Recognition of an aspartate loop on a Nocardia dehydratase

An aspartate in a short surface loop marked this site on dTDP-D-glucose 4,6-dehydratase from Nocardia, the target of a 68-residue minibinder. The structures described here were computed, and every verdict came from a prediction of the interface, with no affinity measured.

Target sequence: MRVLVTGGAGFLGVHVVEQLLHQRKVAAVTVLDNCRHTAIPQALPASQRVTVVDGTVLDAGLVTELVTECEVVIHLAAETFVDASIADDELFVETNITGTAVLLRALRALGGRRLLHASTDEVFGEANAEPFTEATAYRPRNPYAATKAAADHLVRAYTTTHDLDATICHFSNLFGRWQYPEKLIPATVTRLLGGEPAQIYGSGQQSRTWLHVTDAAAGLLAALEHGAAGQSYLIGGDHELTTLEVVGRIAEHLDITVEDAASFVADRPGHDHRYWTDTSKARLELGWKPATTFDDGLADTVTWMSTHQGWWRQ

Starting binder: KRKINELTREEFAEYGKKLREENGLSDDDIDELVDEYFALVTEGKKISEKNKPKRRAFRKFLKKQLAQ

This is the structural model for those sequences.
């Protein structure tokens, strides 16, 4: 089995590639990545089965060449930093929507390929009394989430209209080694190690279900093996935590009081209050559940970042 | 300007000596404190609860020194 991973040099991508190489049926992995500021090609496994191609999903000729040589495409390439999308959404529209459309046109033209498409629980908007399910209506509340929702709609349309064999995975908030410090957990660790408090939007009472990145990769591979064409699966963590609870647990690991660890700033416009997922479908149909507790994954992440300080500046 | 995690082990020891002089602590107490806090900052290791209040005070001291 030959696999193309778009965004394979990104945070989730390096862990997906590592787990693909544990499968003997995987003969080759091609990584397509534009290798911009959040790319970490140095984290990719050293293997003769891995080829890295420096390029963009916007290059239709290159995408067609790479899809020609594979049976499976795992599409991870996206812009993911919510605050950047609020400030300027042009790159997000271009990468997340147009880039997905380029890939879909190649898949339609060549046929006979399977697509795993990475999405986010943020497309559902806010959870209230009920958790998100795969049937929850899309209610995106920021430009990042809107571009991911649009990409999801394009994938679903190609499944219906063109018989594309595609499966969608909606991830909850990811964390782990190699996450760029623009995201809450690595940003908090980086600031606290430097003697600065974490900057918390509003009261810090917004909550997420946190998923360790290795469990996210395992969920994606379970969807590749057991997921049905035209289906979507929520791949989410077991524990709901507020931002303040997450910061407090990092601070405890570093011997810092919550008072010293937190600085409150103006809230993000349109800040979703709660993401909460029901992963029953993934558990029953994919045989997947998180293997890493939040506390074990966090301890590993904090220790790793303490020994790899400044890794993102390379 | 400088961040706590940009200090060398030697700089930690120098600031540890300043903290000792200001608080009348023994050389052995300061050496242990400096070693524990440097390991926490550079390795993220969980350290015993014994010196936790002192490690927090040392952090506050370092923040004040580096703000000057």
């Amino acid at each position: 089995m030959r696999v193309l991973v778009t965004g394979g040099a990104g945070f989730l991508g390096v862990h997906v590639v590592e787990q693909l190489l544990h499968q003997r049926k995987v003969a080759a992995v091609t990584v397509l990545d534009n290798c911009r500021h959040t790319a970490i090609p140095q984290a990719l496994p050293a293997s003769q089965r891995v080829t890295v191609v420096d390029g963009t999903v916007l290059d239709a000729g290159l995408v067609t060449e790479l899809v020609t040589e594979c049976e499976v495409v795992i599409h991870l390439a996206a812009e993911t930093f919510v605050d950047a999308s609020i400030a300027d959404d042009e790159l997000f529209v271009e990468t997340n929507i147009t880039g997905t459309a380029v890939l879909l046109r190649a898949l339609r033209a060549l046929g006979g390929r399977r697509l795993l498409h990475a999405s986010t629980d943020e497309v559902f908007g806010e959870a209230n009394a009920e958790p998100f399910t795969e049937a929850t209506a899309y209610r995106p509340r920021n430009p990042y989430a809107a571009t991911k929702a649009a990409a999801d709609h394009l994938v679903r349309a190609y499944t219906t209209t063109h018989d594309l064999d595609a499966t969608i995975c909606h991830f909850s908030n990811l964390f782990g080694r190699w996450q760029y410090p623009e995201k809450l957990i690595p940003a908090t660790v980086t600031r606290l190690l430097g003697g600065e408090p974490a900057q918390i939007y509003g009261s810090g009472q917004q909550s997420r279900t946190w998923l360790h990145v290795t469990d996210a990769a395992a969920g994606l591979l379970a969807a590749l093996e057991h997921g049905a064409a035209g289906q979507s699966y929520l791949i989410g963590g077991d524990h709901e935590l507020t931002t303040l609870e997450v910061v407090g647990r990092i601070a405890e690991h570093l011997d810092i009081t919550v008072e010293d660890a937190a600085s409150f700033v103006a809230d993000r416009p349109g800040h979703d209050h709660r993401y909460w997922t029901d992963t029953s479908k993934a558990r029953l149909e994919l045989g997947w559940k998180p293997a890493t507790t939040f506390d074990d994954g966090l301890a590993d992440t904090v220790t790793w970042m303490s020994t790899h300080q400044g890794w993102w500046r390379q | 300007k400088r961040k706590i995690n940009e200090l060398t082990r030697e700089e930690f020891a120098e600031y540890g000596k300043k903290l000792r002089e200001e608080n009348g602590l023994s050389d052995d107490d300061i050496d242990e404190l400096v070693d524990e806090y440097f390991a926490l900052v550079t390795e993220g290791k969980k350290i015993s609860e014994k010196n936790k209040p002192k490690r927090r005070a040392f952090r506050k001291f370092l923040k004040k020194q580096l703000a000057q």

In the starting model, that aspartate, target Asp255, formed a salt bridge with binder Arg55 and lay against binder Leu40, Lys52 and Arg56. Nearby, the binder's N-terminal loop ran along target Gly194 and Gly195. Each variant was made from, and compared with, the best design so far, called the current lead.

The p.Arg55Tyr variant was predicted to be a weaker binder than the starting design. In binder helix 3, tyrosine gave up the salt bridge, resting against target Asp255 and hydrogen bonding to the Leu254 backbone. Binder Ile47 and Lys52 gained interactions with Asp255, but Leu40, Val41 and Glu43 in helix 2 all lost contacts, so the cost may have extended beyond the missing charge.

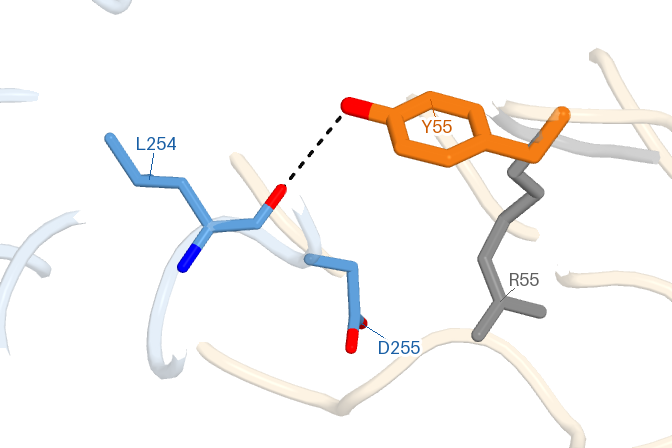
The p.Arg55Tyr swap beside target Leu254 and Asp255, with the old side chain gray, the new one orange and target residues blue. Here and below, any dashes link polar atoms that lie close in one sampled model; the description keeps to bonds found in a majority of the models.

When p.Ile4Leu/p.Glu43Tyr was set against the current lead, its computed binding was inferior. Binder Leu4 kept the backbone hydrogen bond to target Gly194 and still covered both glycines, while Tyr43 in helix 2 met target Thr307 as glutamate had. These contacts did not explain the decline.

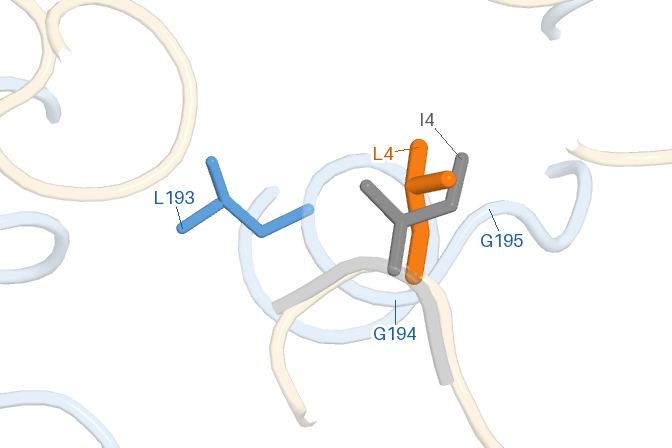
The p.Ile4Leu swap beside target Leu193, Gly194 and Gly195.

Given p.Lys3Ser/p.Arg56Tyr, the model expected greatly diminished binding, and it could not place the binder reliably. Binder Lys3 had lain against target Gly194, while Arg56 in helix 3 had hydrogen bonded to the Asp255 backbone and touched Thr257. A rigid ring might not reproduce arginine's reach, although neither swap was tested alone.

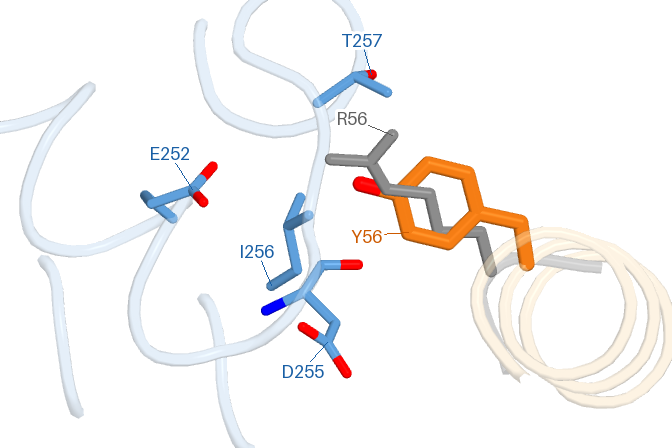
The p.Arg56Tyr swap, laid onto the earlier pose, near target Glu252, Asp255, Ile256 and Thr257.

What p.Asp31Asn/p.Lys46Arg did to predicted binding was improve it, and both swaps were carried forward. In the loop after binder helix 2, Lys46 had simply leaned on target His253. Arginine added salt bridges to Glu252 and Asp255 and a hydrogen bond to the Glu252 backbone. Its broad guanidinium group, able to engage several oxygens, was the likely cause, though position 31 in helix 2, which had no steady target contact, may have helped indirectly.

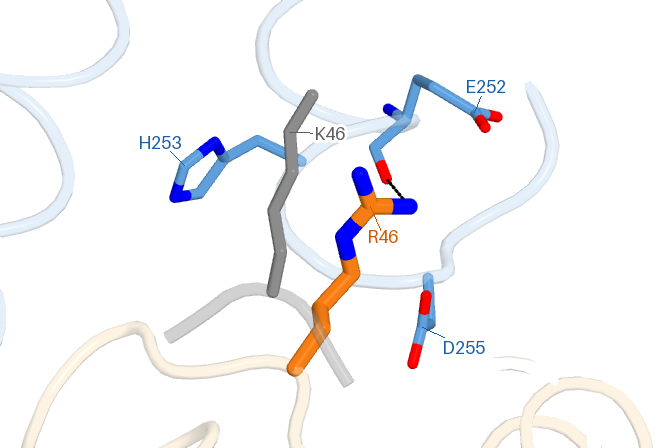
The p.Lys46Arg swap beside target Glu252, His253 and Asp255.

With p.Arg55Tyr/p.Ala57Lys, modelled binding weakened. Tyr55 again traded the salt bridge to target Asp255 for simple packing, and again binder Ile47 and Lys52 gained contacts while helix 2 lost them. Lys57 restored the charge of helix 3 but found no lasting partner on the target.

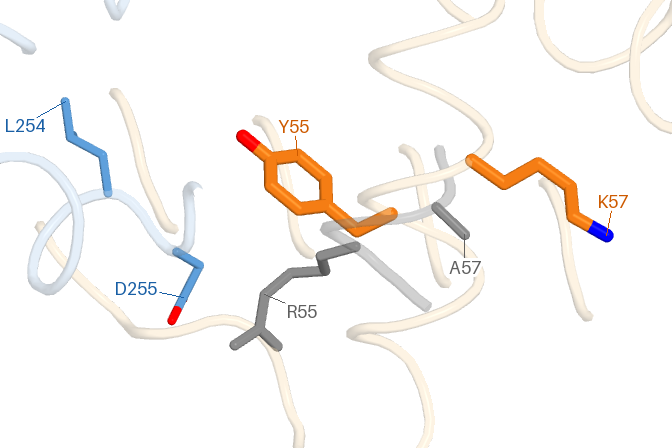
The p.Arg55Tyr/p.Ala57Lys swaps with target Leu254 and Asp255.

Against the target, p.Leu40Gln/p.Arg46Leu made for a far worse predicted binder, with no dependable bound arrangement. Binder Leu40 had offered a nonpolar surface to target Leu254 and Asp255, and Arg46 had paired with the acidic side chains. The swaps made the first position polar and the second nonpolar, and either mismatch could have been responsible.

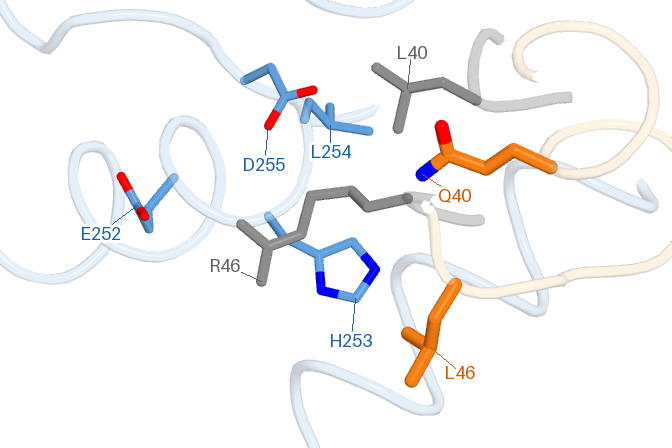
The p.Leu40Gln/p.Arg46Leu swaps, laid onto the earlier pose, near target Glu252, His253, Leu254 and Asp255.

The p.Lys63Ile variant was a stronger binder in the prediction and became the current lead. Both side chains reached from helix 3 to target Gly195. Glycine leaves its backbone exposed, and a compact hydrophobic group probably covered it better than a flexible, charged one. Elsewhere, binder Asn5 shifted its packing from target Gly194 to Gln309, Glu43 drew away from target Thr307, and Arg46 no longer pressed against target Asp255.

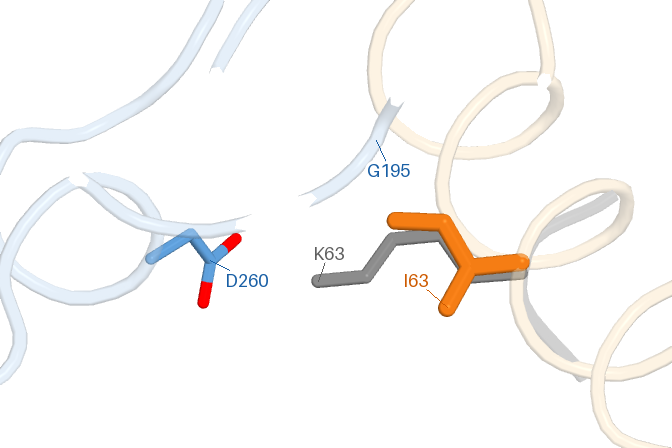
The p.Lys63Ile swap near target Gly195 and Asp260.

Set against the current lead, p.Lys3Ala/p.Arg59Lys showed far inferior computed binding, and its placement became uncertain. Alanine could not keep the salt bridge that binder Lys3 had by then formed with target Glu196. Arg59 in helix 3 had hydrogen bonded to the target Leu192 backbone and lain across Gly195 and Ile256. Lysine preserved the charge, so any harm from that swap presumably involved shape or hydrogen bonding.

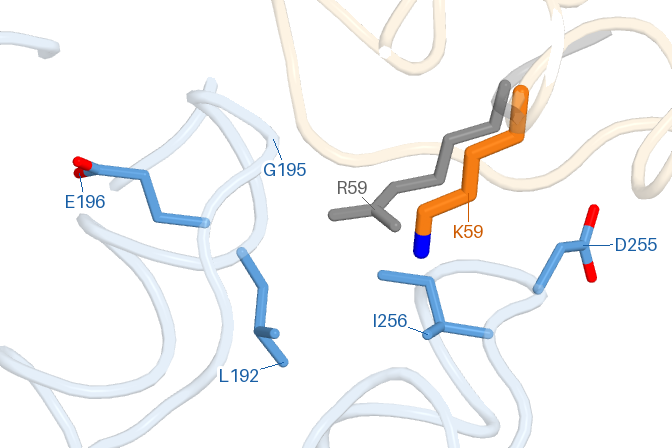
The p.Arg59Lys swap, laid onto the earlier pose, near target Leu192, Gly195 and Ile256.

Given p.Arg59Asn/p.Ile63Tyr, expected binding was sharply diminished, and no convincing complex emerged. Asparagine was probably too short to reach the target Leu192 backbone, and tyrosine may have crowded Gly195. Both variants lacking binder Arg59 had fared badly, which suggested its importance without isolating it.

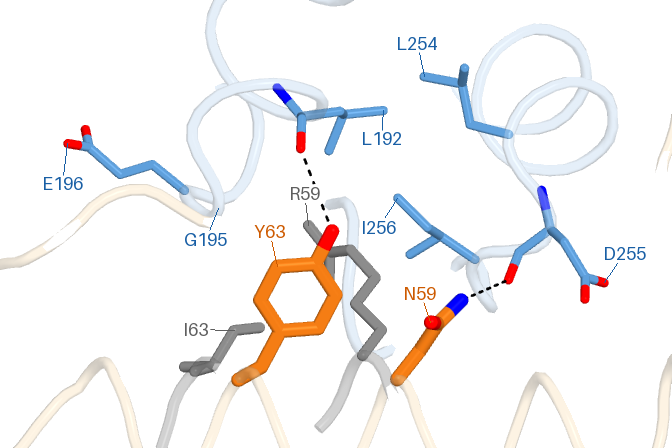
The p.Arg59Asn/p.Ile63Tyr swaps near target Leu192, Gly195 and Ile256.

The effect of p.Tyr37Ala/p.Arg55Tyr was to improve predicted binding, and both swaps entered the current lead. Tyr55 replaced the salt bridge with packing against target Asp255, which gained a hydrogen bond from the binder Ile47 backbone but lost packing with Arg56. Binder Arg46 renewed its links to Asp255 and the Glu252 backbone. Unlike in the earlier Tyr55 variants, binder Leu40 and Val41 kept their contacts. Position 37 in helix 2 had no steady target contact before or after, so removing its ring may have helped the binder accommodate Tyr55 internally. However, Ile63 had also arrived since those variants.

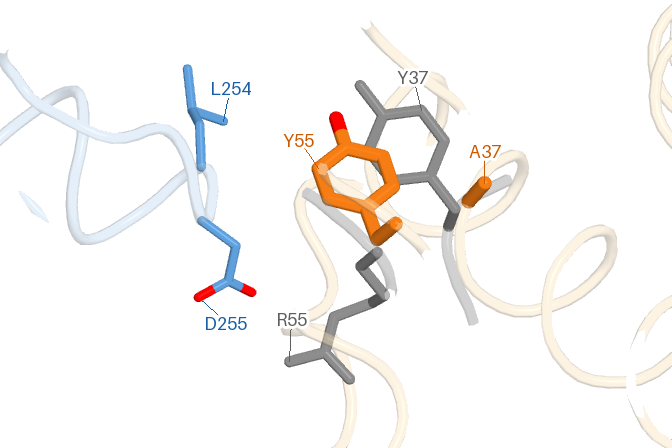
The p.Tyr37Ala/p.Arg55Tyr swaps with target Leu254 and Asp255.

With p.Ile4Val/p.Lys60Leu, modelled binding weakened greatly. Binder Val4 retained the contacts with the target glycines, whereas Leu60 in helix 3 only grazed target Asp260, with which lysine had formed a salt bridge. Binder Arg56 took up Asp260 and lost its hydrogen bond to the Asp255 backbone, while Arg46 and Lys52 lost some packing. This rearrangement pointed toward the missing lysine, without clearing valine.

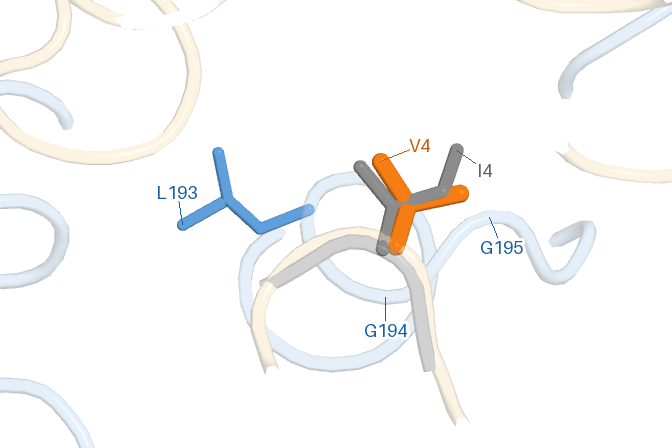
The p.Ile4Val swap beside target Leu193, Gly194 and Gly195.

The p.Arg9His/p.Leu25Ile pair made for an essentially unchanged binder in the prediction and was not kept. Position 9 in helix 1 and position 25 in a loop made no persistent target contact in either form, consistent with that result.

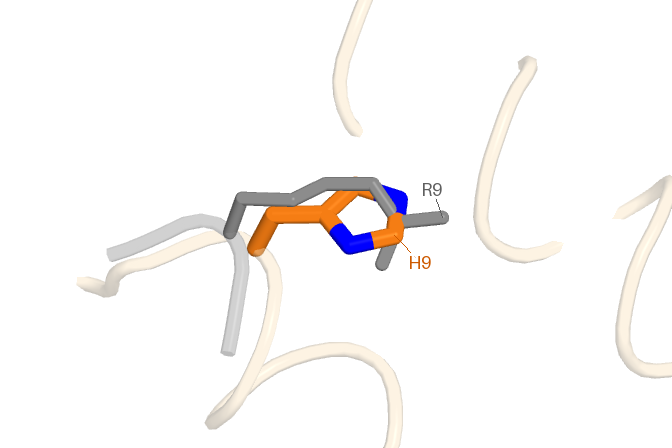
The p.Arg9His swap, with no target residue close enough to draw.

The p.Lys3Leu variant was predicted to be about equivalent to the current lead, which stayed in place. Leucine lost the salt bridge to target Glu196 but lay against both Glu196 and Gly194. Packing could apparently stand in for charge at this binder loop position, something the smaller serine and alanine tried earlier may not have managed.

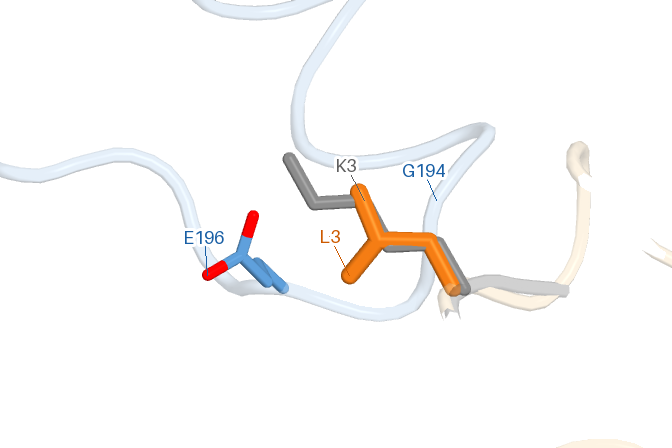
The p.Lys3Leu swap beside target Gly194 and Glu196.

When p.Ile47Tyr was compared with the current lead, its computed binding was far inferior. In the binder loop, Ile47 had both nestled against target Asp255 and hydrogen bonded to it through the backbone. Tyrosine held no steady contact, and binder Asn5 also lost its packing with target Gln309. The larger ring probably displaced the loop, costing even the main-chain bond.

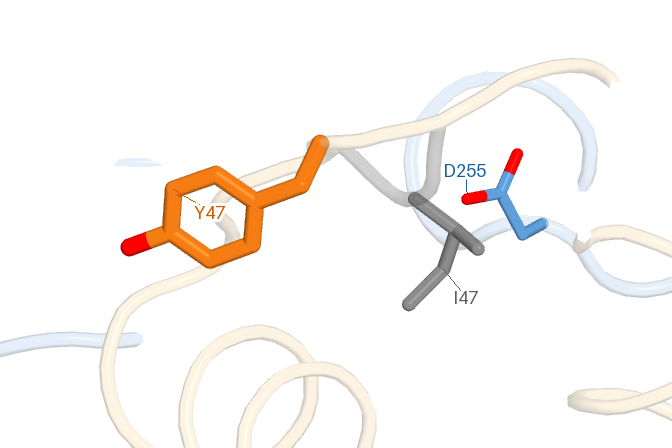
The p.Ile47Tyr swap beside target Asp255.

Given p.Glu43Gln, the model expected essentially unaltered binding, and the swap was not retained. Both side chains in binder helix 2 only skimmed target Thr303, Ser306 and Thr307, so the charge seemed to matter little at this edge.

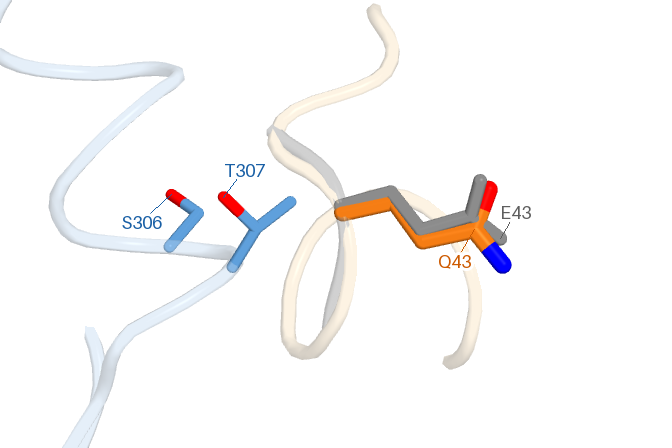
The p.Glu43Gln swap near target Ser306 and Thr307.

The best design overall carried p.Asp31Asn/p.Tyr37Ala/p.Lys46Arg/p.Arg55Tyr/p.Lys63Ile. It was predicted to bind far better than the starting design, with a confidently modelled interface.

Final binder: KRKINELTREEFAEYGKKLREENGLSDDDINELVDEAFALVTEGKRISEKNKPKYRAFRKFLIKQLAQ

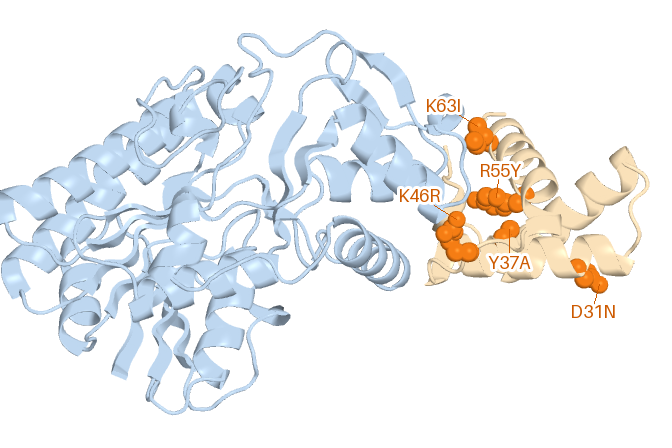
The whole final complex, with the target pale blue, the binder pale orange and side chains that differ from the start as orange spheres.

The predictions favored a binder that surrounded target Asp255, with arginine at binder position 46, Lys52 for charge, Leu40 and Ile47 for close packing, and Arg56 bonded to the target backbone. Tyrosine at 55 was favored only alongside Ala37 and Ile63. Around the target glycines, the preferred arrangement had binder Ile4 pairing backbone to backbone, Ile63 supplying nonpolar cover and Arg59 reaching target Leu192, while binder Lys60 paired with target Asp260. Binder position 3 accepted lysine or leucine, and 43 glutamate or glutamine. The clearest thing to avoid was a bulky ring at 47. On the less direct evidence of paired swaps, the predictions also argued against a polar residue at 40, replacing Ile4 or the arginines at 46, 56 and 59, and removing the charge at 60.